Target, a diadenosine tetraphosphate (Ap4A) HIT family hydrolase from Actinomycetes: MRLKPIAPPSPSEPPRRGEEPGDCASCRTGDDDYLWTNDRWRVKTPPKPSGLPVVVILETRAHLDLGDLSTMHAAELGVLTVRLERAIRSLDSVARVHVNRWGDGSAHLQLWFLARPKGHLQLRGPFMTMWDDILPATEESQWRSDLEYIRAWLDDTT

Starting minibinder, 64 residues: DDETYDLIVKQLLDIAKVEKEYAKDENDDAKKFKKALVRMIIYFFEDLDPEIIEAFIDYLKRQV

The predicted pose of the binder on its target:
């Protein structure tokens, strides 16, 4: 078996999902599908439990990418990122939280929080999303309980 | 290069270890791990003859 060679650069960059607001799934999704919302931010999960204990996604409410944030909006992002990391890391089953944005998937800001379970050193590194896809799903009652804990933590802020 | 090859193979071995444990228990999730091995092989490697892919998977499983 031989590794694939690196392909030549593409002559153009393809559009991401939601380059136009009308094509943005986040903009078309109502608040009822979100775990937590306020005037400027929304927090969601994937619709079903997966291999990691929890996966949480922080979005702007408005159709904004990371580079579009005002100074005030960026400061709120910093505060919410720290609060979400603390909430998720405080779960008994969690050792570390990976905080990811690649920028290649969606034009609407999505910051992903991936919980690495305690003692699972094998899951360290850049392949956490693959492990999330293939490990046995977290038990649904525990997953819902952990999500409610995170939501309650966020409700203590404004 | 050889360092990149070794890193990818280490990740494949980690998946093979978990698949081997799940296969012992006849767990339906063992099929997900085999699918992940095939996906990573197709993603990173050329010369994707199905017989060669299966031989490579068997080799990885023997290493764990």
């Amino acid at each position: 078996m031989r590794l694939k060679p690196i392909a030549p650069p593409s002559p153009s960059e393809p559009p991401r999902r939601g380059e136009e607001p009308g094509d943005c799934a986040s903009c078309r999704t109502g608040d009822d599908d979100y775990l937590w919302t306020n005037d400027r931010w929304r927090v969601k999960t994937p619709p079903k439990p997966s291999g990691l204990p929890v996966v949480v996604i922080l979005e702007t409410r408005a159709h904004l990418d990371l580079g579009d944030l005002s100074t005030m909006h960026a400061a709120e992002l910093g505060v919410l990122t720290v609060r979400l990391e603390r909430a998720i890391r405080s779960l008994d089953s969690v050792a570390r939280v990976h905080v990811n944005r690649w920028g290649d998937g969606s034009a609407h800001l999505q910051l992903w929080f991936l919980a690495r379970p305690k003692g699972h050193l094998q899951l360290r590194g850049p392949f956490m999303t693959m492990w999330d896809d293939i490990l046995p799903a977290t038990e649904e009652s525990q997953w819902r309980s952990d999500l409610e804990y995170i939501r309650a933590w966020l409700d203590d802020t404004t | 290069d050889d360092e990149t090859y070794d890193l990818i193979v280490k990740q494949l071995l980690d998946i093979a270890k978990v698949e081997k444990e799940y296969a012992k228990d006849e767990n339906d999730d063992a099929k997900k791990f085999k699918k992940a091995l095939v996906r990573m092989i197709i993603y990173f490697f050329e010369d994707l003859d199905p017989e060669i892919i299966e031989a490579f998977i068997d080799y990885l499983k023997r290493q764990v």

The site takes in the target's N-terminal stretch (M1 to P5), K48, and a patch of helix and loop made of Q122, F127, M130, W131 and D133 to A137. Every structure and binding outcome here is a prediction, and nothing has been measured.

Mutations are always in the binder. Each mutant is built on the best design so far, the reference, and compared with it. The first reference is the starting design, which has no reliable pose on the target.

## Mutant 1: I15M+M40F

I15 is in helix 1 and M40 in helix 2, and neither has contacts we can trust. The predicted call on I15M+M40F is worse. This mutant also fails to settle on the target, so the structure offers no explanation.

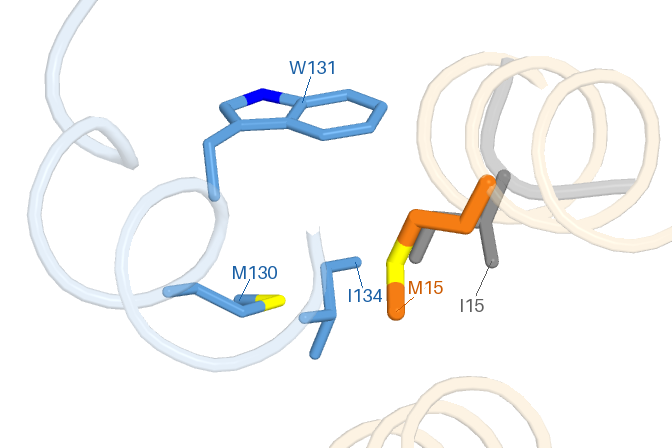
I15M beside target M130, W131 and I134, with the old side chain gray, the new one orange and target residues blue. Only one of the repeated predictions is pictured each time, with dashes for its possible hydrogen bonds; the text goes by what most predictions agree on, which may be fewer bonds.

## Mutant 2: Q11M+I15M+F45V

Q11 and I15 are in helix 1 and F45 in the loop after helix 2, all without known partners. Relative to the reference, predicted binding deteriorates. The placement stays uncertain, and I can't separate the three mutations.

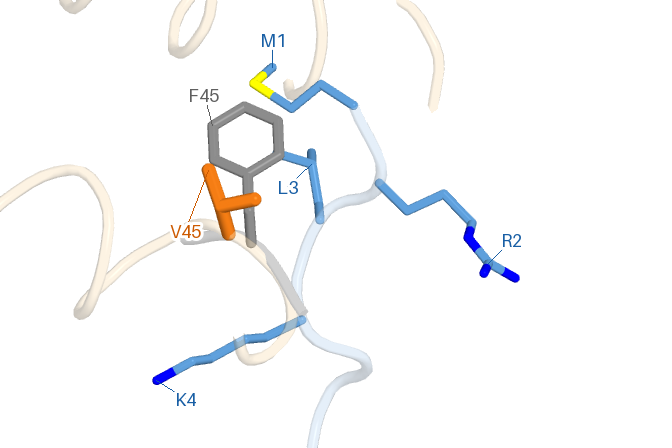
F45V beside target M1, R2, L3 and K4.

## Mutant 3: D14N+F44E

D14 (helix 1) and F44 (helix 2) likewise have no defined contacts. Next to the reference, this mutant is predicted to bind worse. No clear pose emerges. Trading an aromatic ring for a charge may remove useful hydrophobic surface.

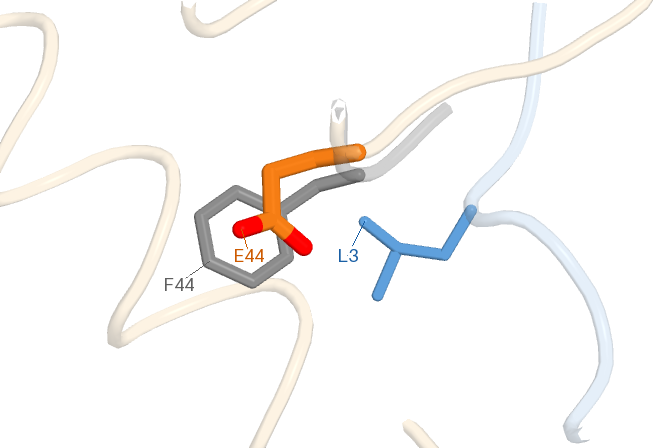
F44E beside target L3.

## Mutant 4: F33R+L37F+M40F+D58K

Three mutations fall in helix 2 and D58K in helix 3, with no old contacts to go on. What follows is a predicted gain in binding, and this becomes the reference.

There is now a credible pose. R33 lies against target I134 and hydrogen-bonds to its backbone, F40 packs against target F127 and M130, F37 grazes I134, and K58 has no lasting contact. A polar anchor beside aromatic packing plausibly fixes helix 2 in place, though the credit belongs to the set.

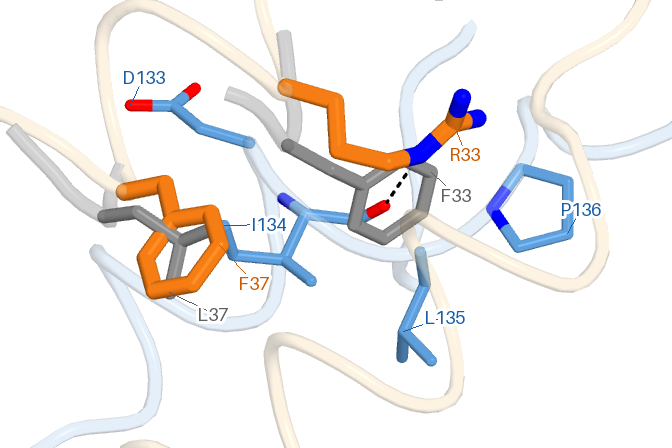
F33R and L37F near target D133 to P136, with the old binder laid onto the new pose.

## Mutant 5: Y22Q+D29N+K32E

Y22 and D29 both rest on target P136, D29 also hydrogen-bonds to the backbone of target A137, and K32 forms a salt bridge with target D133. It would seem from the prediction that Y22Q+D29N+K32E leaves affinity lower. The pose becomes unreliable. An acid facing D133 and the missing ring over P136 are both reasonable suspects.

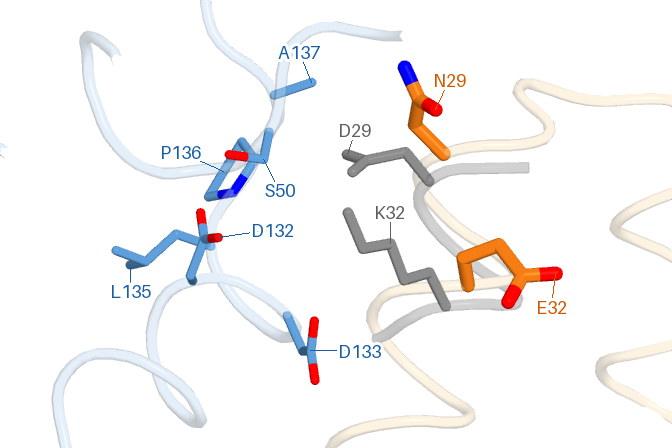
K32E and D29N near target D133, P136 and A137.

## Mutant 6: Q11E+N27D+K32L+F40I

Q11 brushes target F127, M130 and W131, and loop residue N27 has no regular partner. K32 pairs with target D133, while F40 covers target F127 and M130. These mutations are expected to lower affinity. The mutant has no settled placement, perhaps because it gives up a salt bridge and a broad ring together.

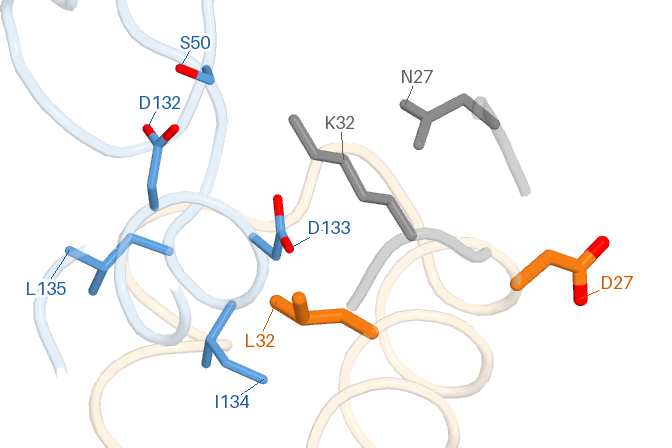
K32L and N27D near target D132, D133 and I134, with the mutant laid onto the reference pose.

## Mutant 7: D29Y+F45P

D29 holds target P136 and A137, and F45 lies across target M1, R2 and L3. The predicted call is far worse. No dependable pose remains. Proline removes the ring and constrains the loop, while D29Y probably disturbs the other end of the site.

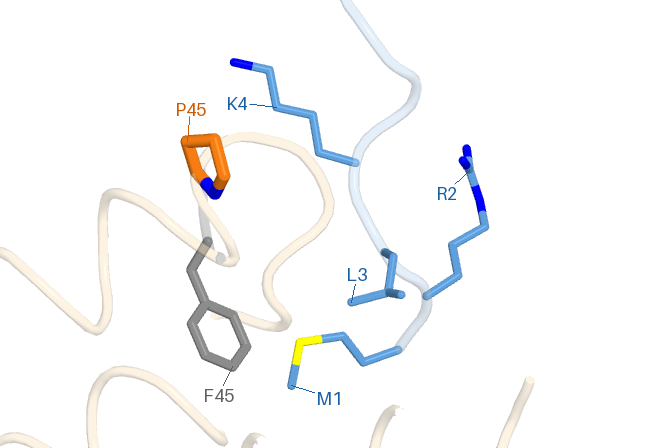
F45P beside target M1 to K4.

## Mutant 8: Y5W+R33F

Y5 in helix 1 leans on target L3, and R33 binds the backbone of target I134. Against the reference, modelled binding deteriorates. The pose is again uncertain. Phenylalanine, the original residue at 33, cannot supply arginine's hydrogen bond, though the bulkier W5 may also contribute.

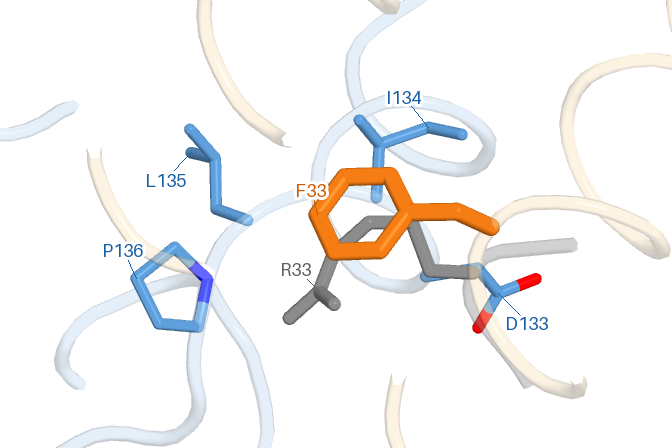
R33F near target D133 to P136, with the mutant laid onto the reference pose.

## Mutant 9: Y5F+I15K

Y5 touches target L3, and I15 sits among target M130, W131 and I134. This mutant is predicted to bind far worse than the reference, and it finds no clear position. Y5F only removes a hydroxyl, so I suspect the charge that I15K puts into a hydrophobic patch.

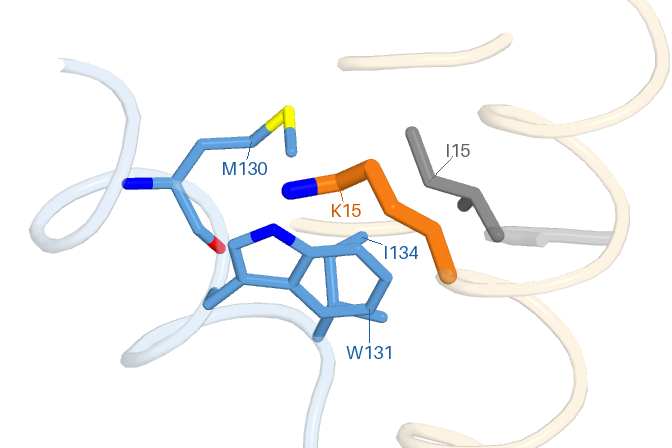
I15K near target M130, W131 and I134, with the mutant laid onto the reference pose.

## Mutant 10: Y22L+R33Y+I42K+I52T

Y22 contacts target P136 and R33 target I134. I42 (helix 2) hydrogen-bonds through its backbone to target K4, and I52 (helix 3) just reaches target M1. The computed result is impaired binding, with no trustworthy pose. A ring may again be a poor substitute for R33, but four mutations leave the cause open.

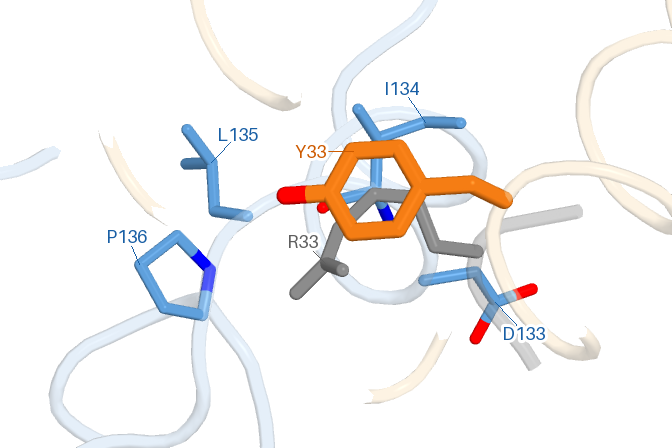
R33Y near target D133 to P136, with the mutant laid onto the reference pose.

## Mutant 11: D14N+R33K+I42L

D14 hydrogen-bonds to target Q122 and packs against W131 there. R33 and I42 bond to target I134 and K4 respectively. These mutations appear to leave predicted affinity lower. Conservative as they look, the pose is lost. Lysine keeps the charge but may lack arginine's reach and hydrogen-bonding geometry, and N14 may suit Q122 less well.

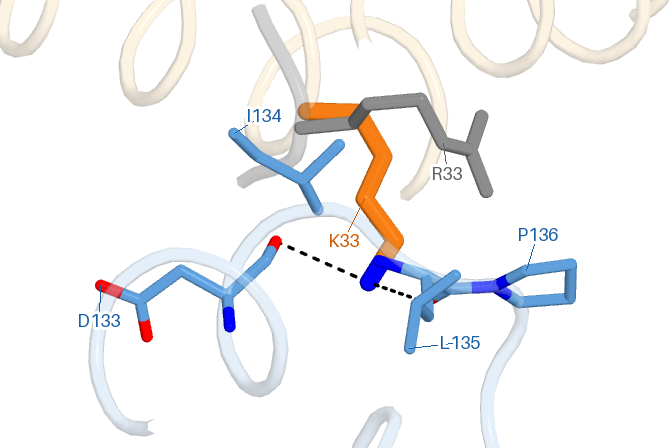
R33K near target D133 to P136.

## Mutant 12: T4L+I15M

In helix 1, T4 touches target L3, and I15 contacts target M130, W131 and I134. T4L+I15M is expected to raise affinity, and it becomes the reference.

Both new residues keep the same partners. Leucine probably suits L3 better, and flexible methionine may fit its patch more closely. Binder Q11 gains a hydrogen bond to target W131, and binder Y43 reaches target M130. Meanwhile, binder A36 leaves target I134, and binder K32 loses its salt bridge and ends up near target K48, a like charge. I15M was also in mutants 1 and 2, so its value may depend on the surrounding sequence.

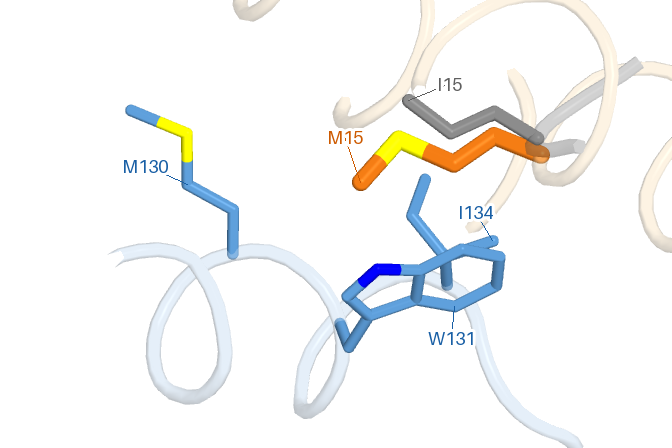
I15M beside target M130, W131 and I134.

## Mutant 13: Q11E+K31E

Q11 packs against target F127 and hydrogen-bonds to target W131, while K31 in helix 2 has no stable contact. The predicted call is worse. E11 keeps both interactions, binder K32 regains target D133, and binder D47 pairs with target R2, although binder M15 slips off target M130. These contacts don't readily explain the drop.

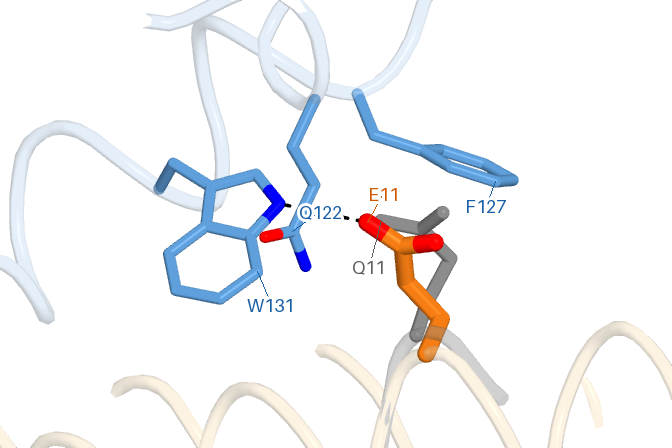
Q11E beside target Q122, F127 and W131.

## Mutant 14: Q11E+A36E

Q11 contacts target F127 and W131, and A36 in helix 2 sits against target D133. Relative to the reference, predicted binding deteriorates sharply. No reliable pose survives. Q11E kept its contacts in mutant 13, which points to A36E pushing one acid against another.

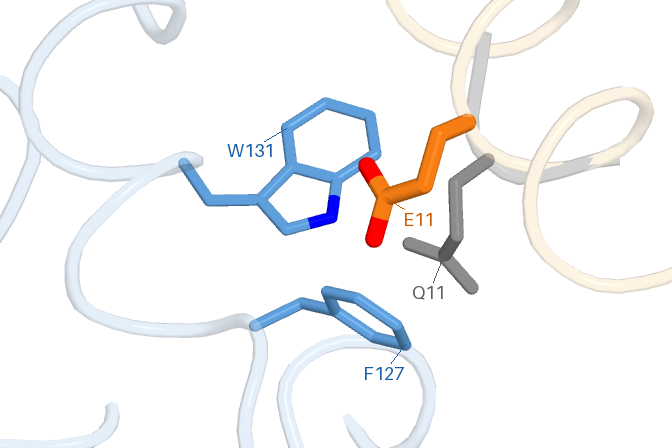
Q11E near target F127 and W131, with the mutant laid onto the reference pose.

## Mutant 15: F37Y+R39H+F40Y+E46W

F37 skims target I134, R39 forms a salt bridge with target D133, and F40 covers target F127 and M130. Loop residue E46 bonds backbone to backbone with target R2. Next to the reference, this mutant binds worse in the model. Its placement is unclear. Weakening the salt bridge, adding hydroxyls to a hydrophobic face and removing the acid beside R2 could each hurt.

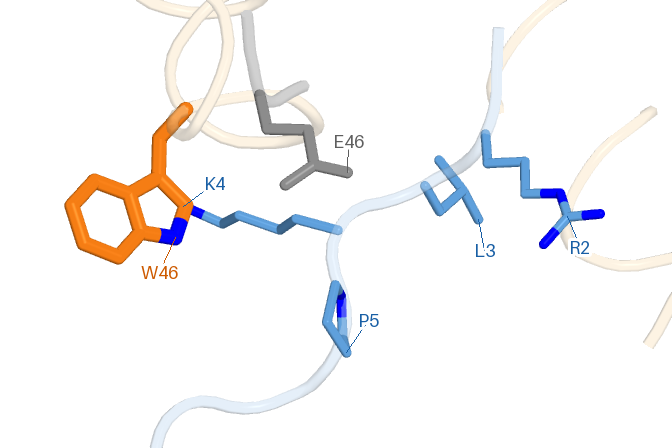
E46W beside target R2 to P5.

## Mutant 16: Q11E+I42K+I52T

Q11 contacts target F127 and W131, the I42 backbone bonds to target K4, and I52 touches target M1. What follows is enhanced predicted binding, making this the reference.

E11 now hydrogen-bonds to both target Q122 and W131. K42 keeps the backbone bond, which needs no particular side chain, T52 has no persistent contact, and binder F40 adds target D133. The bond to Q122, absent in mutant 13, may be the gain, but Q11E is never tested alone.

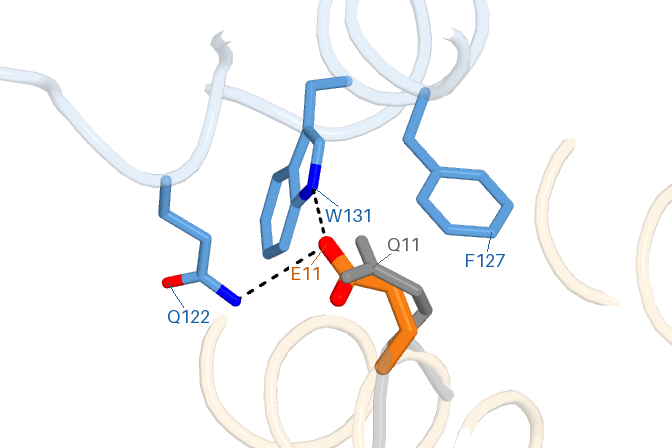
Q11E beside target Q122, F127 and W131.

## Mutant 17: E19V+L48T

E19 in helix 1 has no consistent target contact, and loop residue L48 rests on target M1. It would seem that E19V+L48T leaves computed affinity higher, so it is carried forward. V19 has no steady partner either, T48 stays on M1, and binder I41 now joins it. A smaller residue at 48 may let M1 settle closer, though the contacts say little about V19.

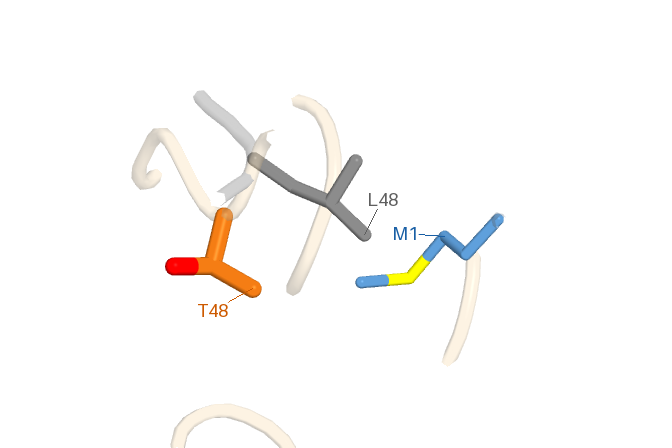
L48T beside target M1.

## Mutant 18: Y22L+A36E

Y22 lies on target P136 and A36 on target D133. These mutations are expected to lower affinity substantially. L22 only grazes target I134 and P136, E36 crowds the like charge of D133, and binder E11 loses target Q122. New contacts from binder V18 and R33 to target L135 evidently don't compensate. Both A36E mutants fare very badly, which fits charge repulsion.

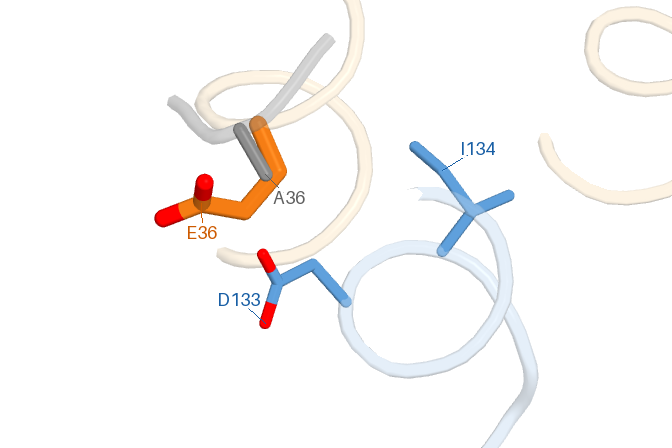
A36E beside target D133 and I134.

## Mutant 19: Y22L+K31E

Y22 packs against target P136, and K31 has no regular partner. The predicted call is worse. L22 still reaches P136, and E31 makes no steady contact. Leucine may cover proline less well than a ring does, or K31E, shared with mutant 13, may add unhelpful negative charge. The milder drop than in mutant 18 further implicates A36E there.

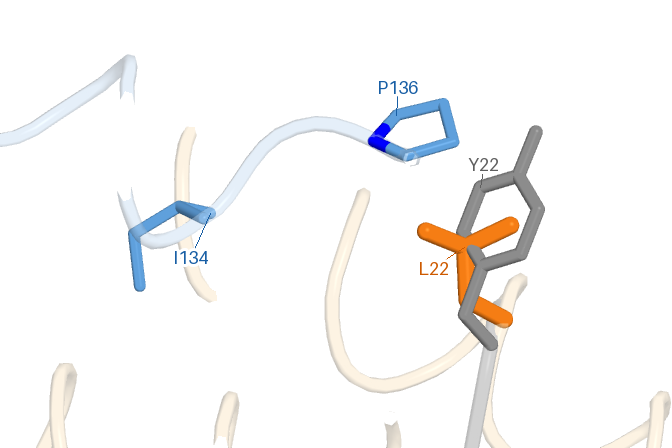
Y22L beside target I134 and P136.

## What the target wants

The best design is mutant 17, which has a well-defined pose and is predicted to bind far better than the start. It carries T4L+Q11E+I15M+E19V+F33R+L37F+M40F+I42K+L48T+I52T+D58K.

Final sequence: DDELYDLIVKELLDMAKVVKEYAKDENDDAKKRKKAFVRFIKYFFEDTDPETIEAFIKYLKRQV

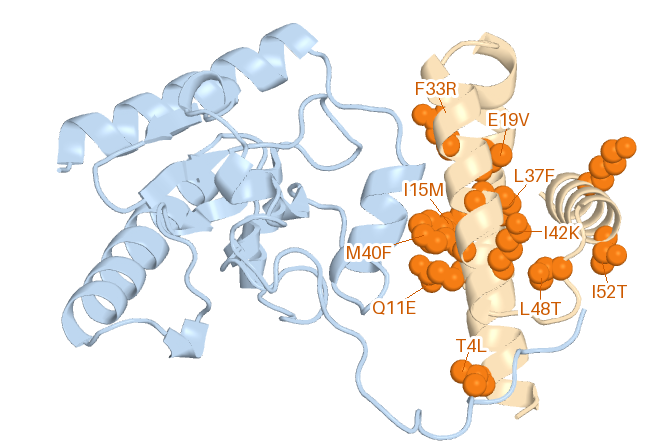
The final complex, with the target pale blue, the binder pale orange and side chains that differ from the start as orange spheres.

Most mutations come in groups, so single-position preferences are inferences. The predictions favor hydrophobic cover for target F127, M130, W131 and I134, supplied by binder M15, V18, F37, F40 and F44, with a ring at binder 22 over target P136. Around that patch they favor specific polar partners: binder E11 and D14 for target Q122, E11 also for W131, R33 for the I134 backbone, and R39 for D133.

At the target's N-terminus, they favor binder L4, Y5 and I8 against L3, and binder I41, F45, T48 and F56 around M1, which T52 also touches in the final model. Binder K42, F44 and E46 make backbone hydrogen bonds to target K4 and R2, and E46 adds a salt bridge to R2.

The predictions argue most strongly against an acid at binder 36, where small alanine fits beside target D133. Mutants with lysine at 15 or proline at 45 also fare very poorly, and every tested replacement of R33 or Y22 comes with weaker predicted binding.